# A helical minibinder against translation initiation factor IF-3

The binder covers a patch of Planctomycetota translation initiation factor IF-3 where a helix lies beside a β-sheet. The target helix presents charged and hydrophobic side chains, while the strands also offer backbone groups for hydrogen bonding. The 68-residue binder meets this surface with two helices.

Target: MSKQGLRINGRIRANMVRLIDESNNQVGIVNTYDALAKAREVDLDLVEVSPTSDPPVCRIMDYGKWLYQQKRKIRESHKKHQHHSAVLKEIRLRPETDKHDLDIKLNHAREFLQKGHKVQFTIIFRGRQMLHKDFGYRMMEQIVESLQDSAKVEQSGKMAGKRMALVVVPK

Starting binder: MTLDELEDLARILRRLMRLNRQQLARYRAGGDSPENLRMRKSIREAMGELQEILGKTEAEMARIRAAQ

Folding the sequences together gives this model.
């Protein structure tokens, strides 16, 4: 089992560390307290990037940004190895779409989700229908309920002009 | 709109808000890339619109209850 997190800040146990600053300069071997102070001065994290070194190597950097970049690299690698297209499919609806027509579109959404695609439901309001946004939210809830066993909500309820969007992805 | 219909709408809006809050927390944990920041902004905008409608819905419910 691989460990994904690095020790940062107060979790660093070593007394002395080899410090690399936020500008990628090697400061040298310093005590951990001084390294923490330097990281605080620039509002960044002290990160133990090589715990097996003697002394351990620490770098001053934005740890949250580093985690995001590591997760992005893993996602990009999986995308290259999977040879299938994950595409955003759009399903358009109106606030007055009845149950039967909605069920048909929900079946299409399930097929797209089974193929690994993301699905955006776009509810299009026309004219005075903008006064009845409640119909859109009620429809979104029906969609979420109907798809809860096969999909995860990525974003719900965003308005862009006269369009209300719900984005779902495969579980 | 009846009180029952307003109560049902409020329940729906709170559920949608909860789903957005969960996704916002996920993106906040993922760092500050330009793509991540765009998604967080998009989710916050959706939450703002939901909160506005929820507030109006709750105010109408309060007015109807006060008249009973």

All structures and binding outcomes here are computed predictions, not measurements. Each variant is made from, and compared with, the baseline, meaning the best design so far.

## Contacts across the target's helix and strands

In silico, the A46L variant's affinity falls far below the baseline's. Binder Ala46, in helix 2, rests against target Lys158, and with leucine there the complex cannot be modelled reliably. The space is probably too tight for the larger side chain.

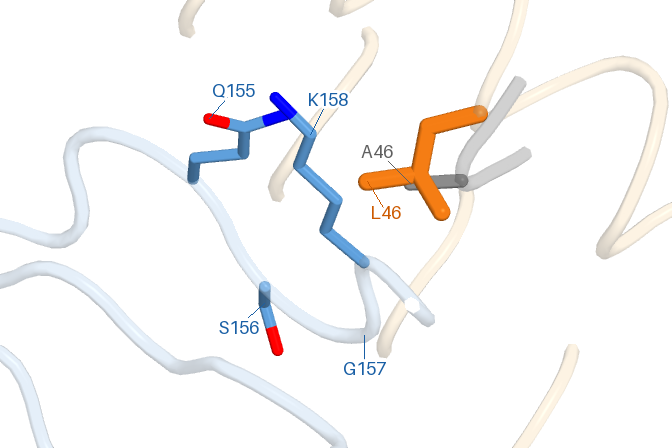
A46L beside target Gln155 to Lys158, with the old side chain gray, the new one orange and target residues blue. In every panel, a dashed line is a polar contact in that particular model; the text goes by what most predictions agree on, which may be fewer bonds.

With R15H, the predicted interaction is severely undermined. Binder Arg15, in helix 1, forms salt bridges with target Glu141 and Glu145, whereas the variant has no dependable placement. Histidine is shorter and mostly uncharged, so it likely cannot serve this acidic pair.

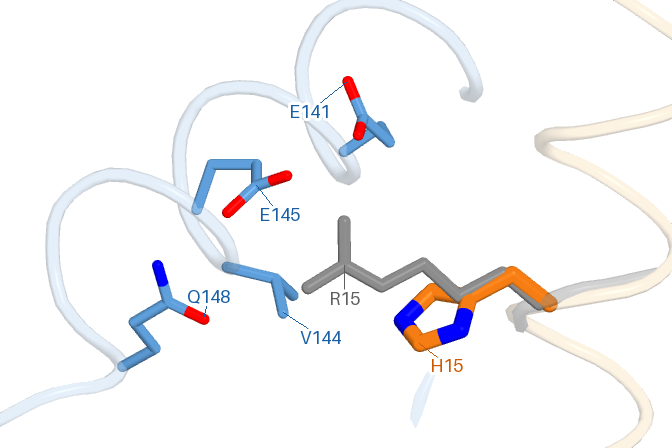
R15H laid onto the earlier design's pose, with target Glu141, Val144, Glu145 and Gln148.

Q23M changes helix 1, and a large impairment of modelled binding follows. Binder Gln23 lies against target Glu154, while methionine contacts Val153 and Gln155 instead. Binder Arg11 also loses its salt bridge to target Glu141, and binder Ser42 its hydrogen bond to target Lys158, suggesting that methionine disturbs the wider fit.

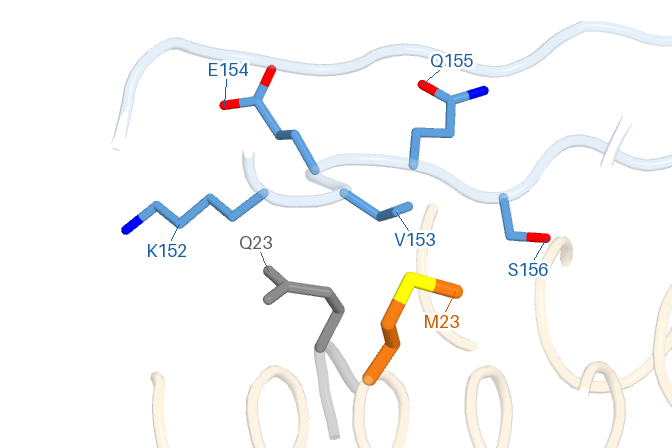
Q23M beside target Lys152 to Ser156.

The L9I variant's computed affinity declines. Binder Leu9, in helix 1, touches target Asp134. Isoleucine also reaches target Arg138, but the backbone hydrogen bond between binder Glu5 and that arginine disappears. Branching nearer the backbone may nudge these neighbours out of alignment.

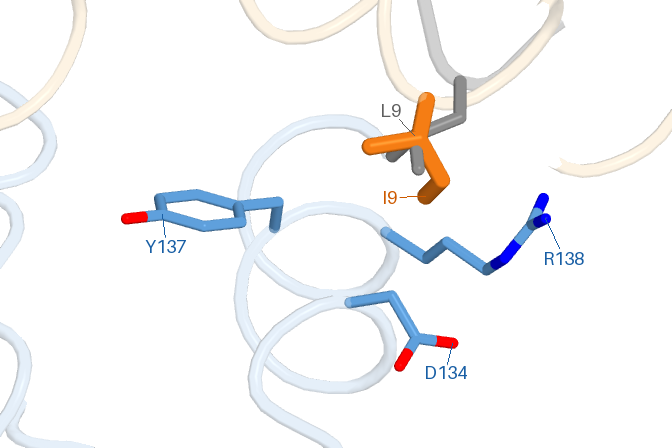
L9I with target Asp134, Tyr137 and Arg138.

N20S greatly weakens the predicted interaction. Binder Asn20, in helix 1, hydrogen bonds to both the backbone and side chain of target Ser156, and the serine variant yields no trustworthy complex. A short hydroxyl probably cannot replace an amide that donates and accepts through separate atoms.

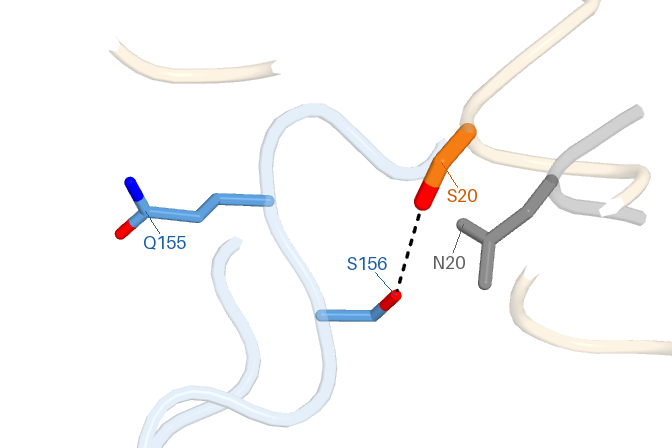
N20S with target Gln155 and Ser156.

## The binder's N-terminus

D4P alters the start of helix 1, and predicted binding is enhanced. Neither binder Asp4 nor its replacement keeps a steady hold on the target, so contacts do not explain the gain, although proline often suits a helix's first turn. D4P joins the baseline.

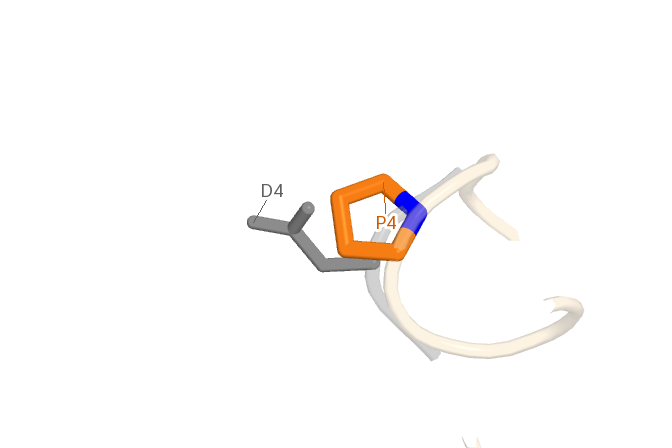
D4P, with no target residue near enough to draw.

## Around target Tyr137 and the strand edge

The L50Y variant's computed affinity drops sharply. Binder Leu50, in helix 2, sits against target Tyr137, and no reliable binding arrangement emerges after the substitution. A bulkier, rigid ring with a polar tip may not fit this hydrophobic contact.

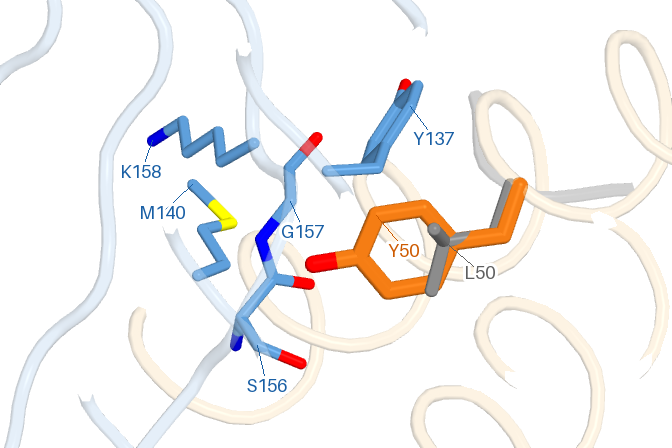
L50Y laid onto the earlier design's pose, with target Tyr137, Met140 and Ser156 to Lys158.

Under R26T, the modelled interaction is essentially undisturbed. In the current baseline, binder Arg26 in helix 1 pairs with target Glu154 but also lies near the like-charged Lys152. Threonine makes no lasting contact, so the lost attraction and relieved repulsion may cancel. The baseline keeps arginine.

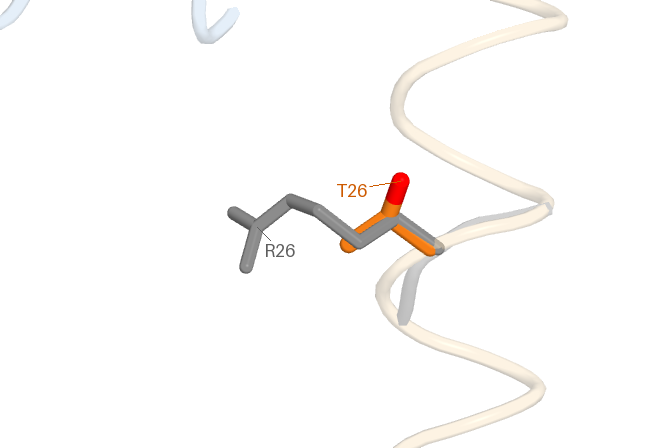
R26T, with the old binder laid onto the new pose and no target residue near enough to draw.

M39I and E49D change helix 2 together, and predicted binding improves. Binder Ile39 contacts target Glu154, as methionine does. Binder Asp49 keeps glutamate's contact with target Met159 and adds a hydrogen bond to its backbone, perhaps because the shorter side chain positions the carboxylate better.

Elsewhere, binder Leu9 gains contact with target Tyr137, and binder Glu35 a salt bridge with target Lys118, while binder Met1 and Ala46 lose touch with target Asp134 and Gln155, respectively. Neither substitution can be credited alone, and both are carried forward.

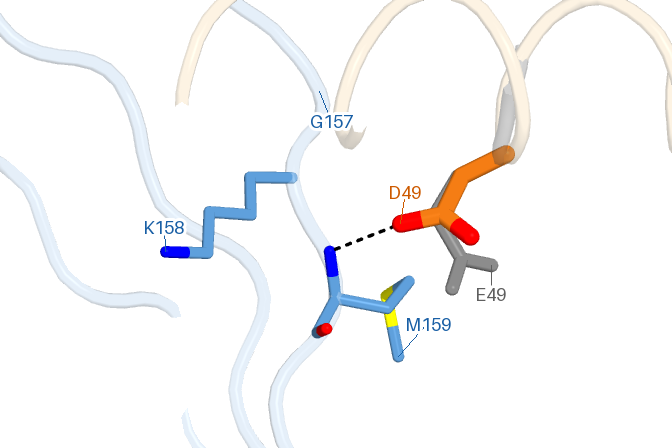
E49D with target Gly157 to Met159, the old binder laid onto the new pose.

In silico, the A46G variant's affinity is on par with the baseline's. Binder Ala46 leans on target Lys158, whereas glycine only grazes Gln155 through Lys158. Taken with A46L, this suggests that smallness matters more than the methyl contact. Alanine stays.

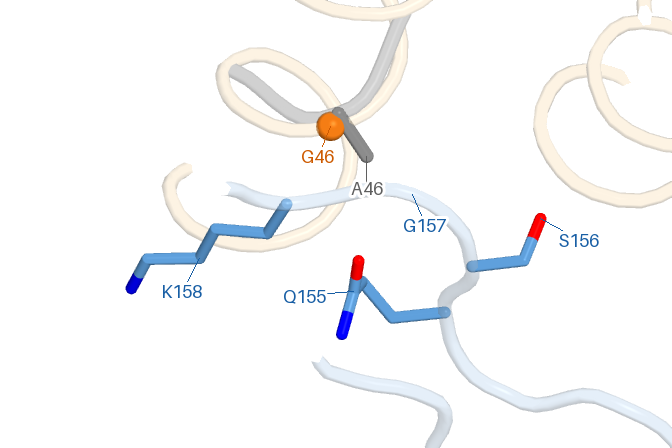
A46G beside target Gln155 to Lys158.

## The rim at target Arg138 and the binder's loop

E5Y leaves the predicted interaction about as strong as before. Tyrosine preserves binder Glu5's backbone hydrogen bond to target Arg138, lies against that residue and adds hydrogen bonds to it and Asp134. However, binder Leu9 and Ile12 lose contact with target Tyr137, and binder Leu16 with target Met140, possibly offsetting those gains. Glutamate stays.

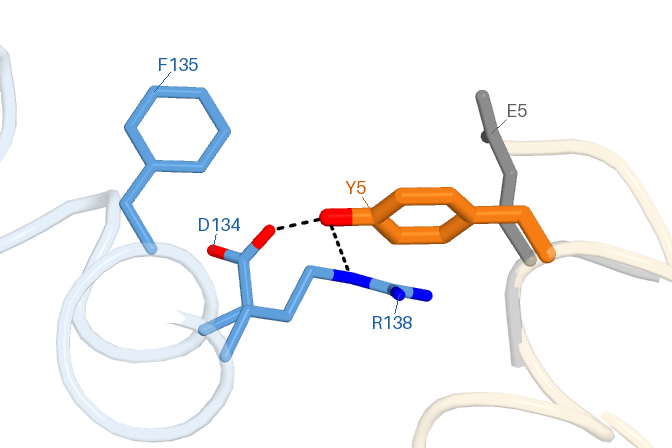
E5Y with target Asp134, Phe135 and Arg138.

E5Y is combined with G31Y, and a severe impairment of modelled binding follows. Binder Gly31 is a loop residue with no stable target contact, and the double variant cannot be placed with confidence. Since E5Y alone is neutral, G31Y or the pairing is implicated. The loop may need backbone angles that glycine adopts more easily.

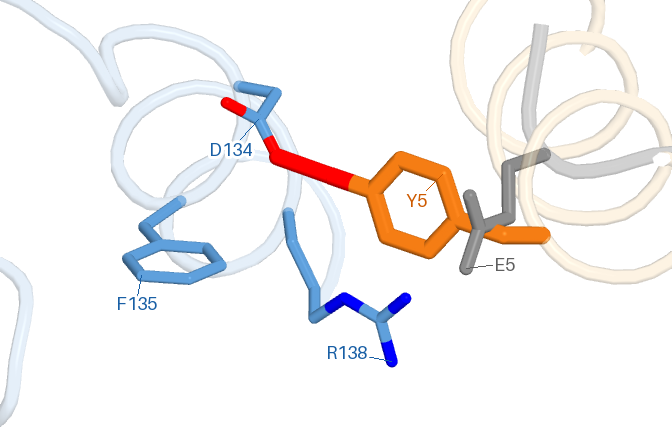
E5Y in the double variant, with target Asp134, Phe135 and Arg138.

## Along target Val153 to Met159

The D49F variant's predicted affinity falls below the baseline's. Phenylalanine contacts target Lys158 and Met159 but cannot make binder Asp49's hydrogen bond to the Met159 backbone. Binder Leu9 also loses target Tyr137. The added nonpolar surface apparently fails to repay these losses.

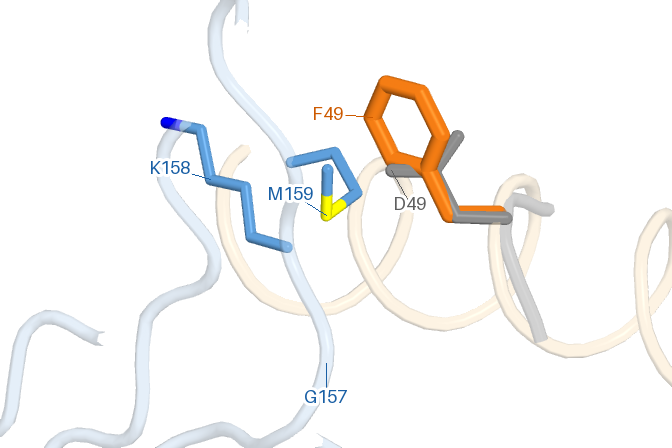
D49F with target Gly157, Lys158 and Met159.

With S42Y, the computed interaction is weakened. Binder Ser42, in helix 2, only brushes target Gln155 and Lys158 in this baseline, while tyrosine settles against Lys158. The contacts give no clear reason for the decline.

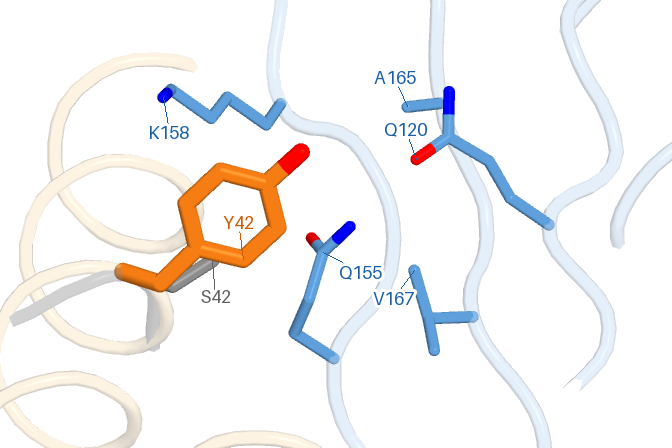
S42Y near target Gln120, Gln155 and Lys158, the old binder laid onto the new pose.

S42W puts a larger ring at the same position, and predicted binding suffers greatly. Tryptophan merely skims target Lys158, binder Tyr27 no longer rests on target Glu154, and binder Glu35 loses its salt bridge to target Lys118. Both aromatic results suggest that bulk here hinders the binder's seating.

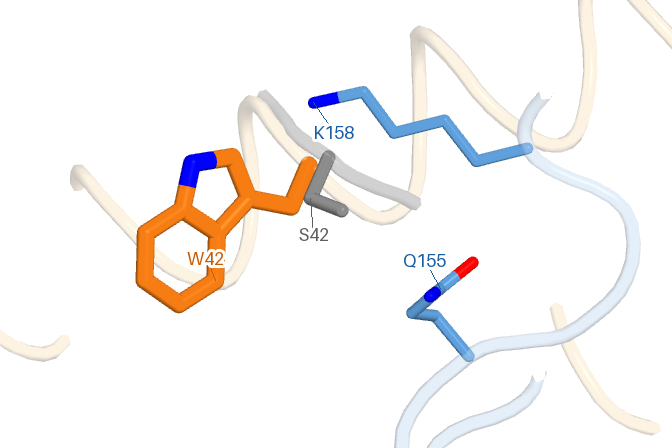
S42W with target Gln155 and Lys158.

In silico, the Q23S variant's affinity improves over the baseline's. Binder Gln23 touches target Val153 and Glu154. Serine stays against Glu154 and hydrogen bonds to the backbone of both. Binder Arg26 also gains contact with target Lys152 and a hydrogen bond to the Val153 backbone. A short polar side chain seems to fit this strand better than the longer glutamine or methionine, and Q23S is kept.

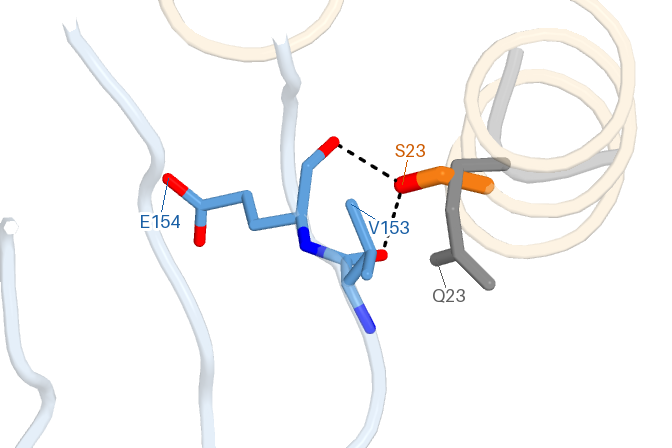
Q23S with target Val153 and Glu154.

## The whole interface

The best design overall carries D4P, Q23S, M39I and E49D. Its interface is modelled with confidence, and its predicted binding is far better than the starting binder's.

Final binder: MTLPELEDLARILRRLMRLNRQSLARYRAGGDSPENLRIRKSIREAMGDLQEILGKTEAEMARIRAAQ

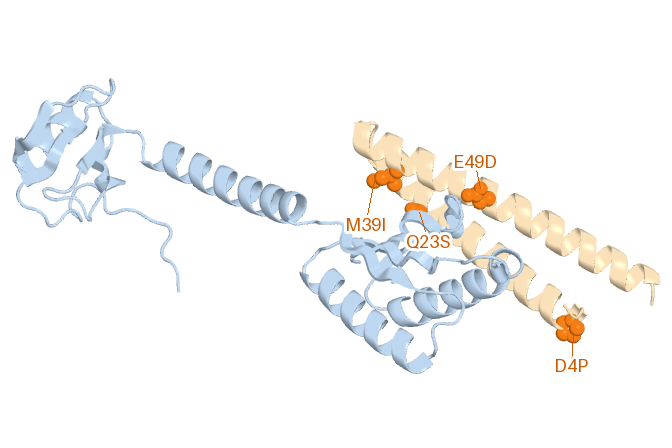
The final complex, with the target pale blue, the binder pale orange and side chains that differ from the start as orange spheres.

Against the target helix, the predictions favor a long, positive side chain at binder position 15, facing target Glu141 and Glu145. Binder Leu9, Ile12, Leu13, Leu16, Leu50 and Ile53 form an aliphatic cluster around target Tyr137, with leucine preferred to isoleucine at 9 and to tyrosine at 50.

Along the strand, they favor compact polar groups that hydrogen bond to the target's backbone: binder Asn20 to Ser156, binder Ser23 to Val153 and Glu154, and binder Asp49 (introduced together with Ile39) to Met159. Binder positions 42 and 46 do best small, and away from the contacts, proline at 4 and glycine at 31 are preferred. The predictions disfavor aromatic rings at binder positions 42, 49 and 50, as well as histidine at 15, serine at 20, methionine at 23 and leucine at 46.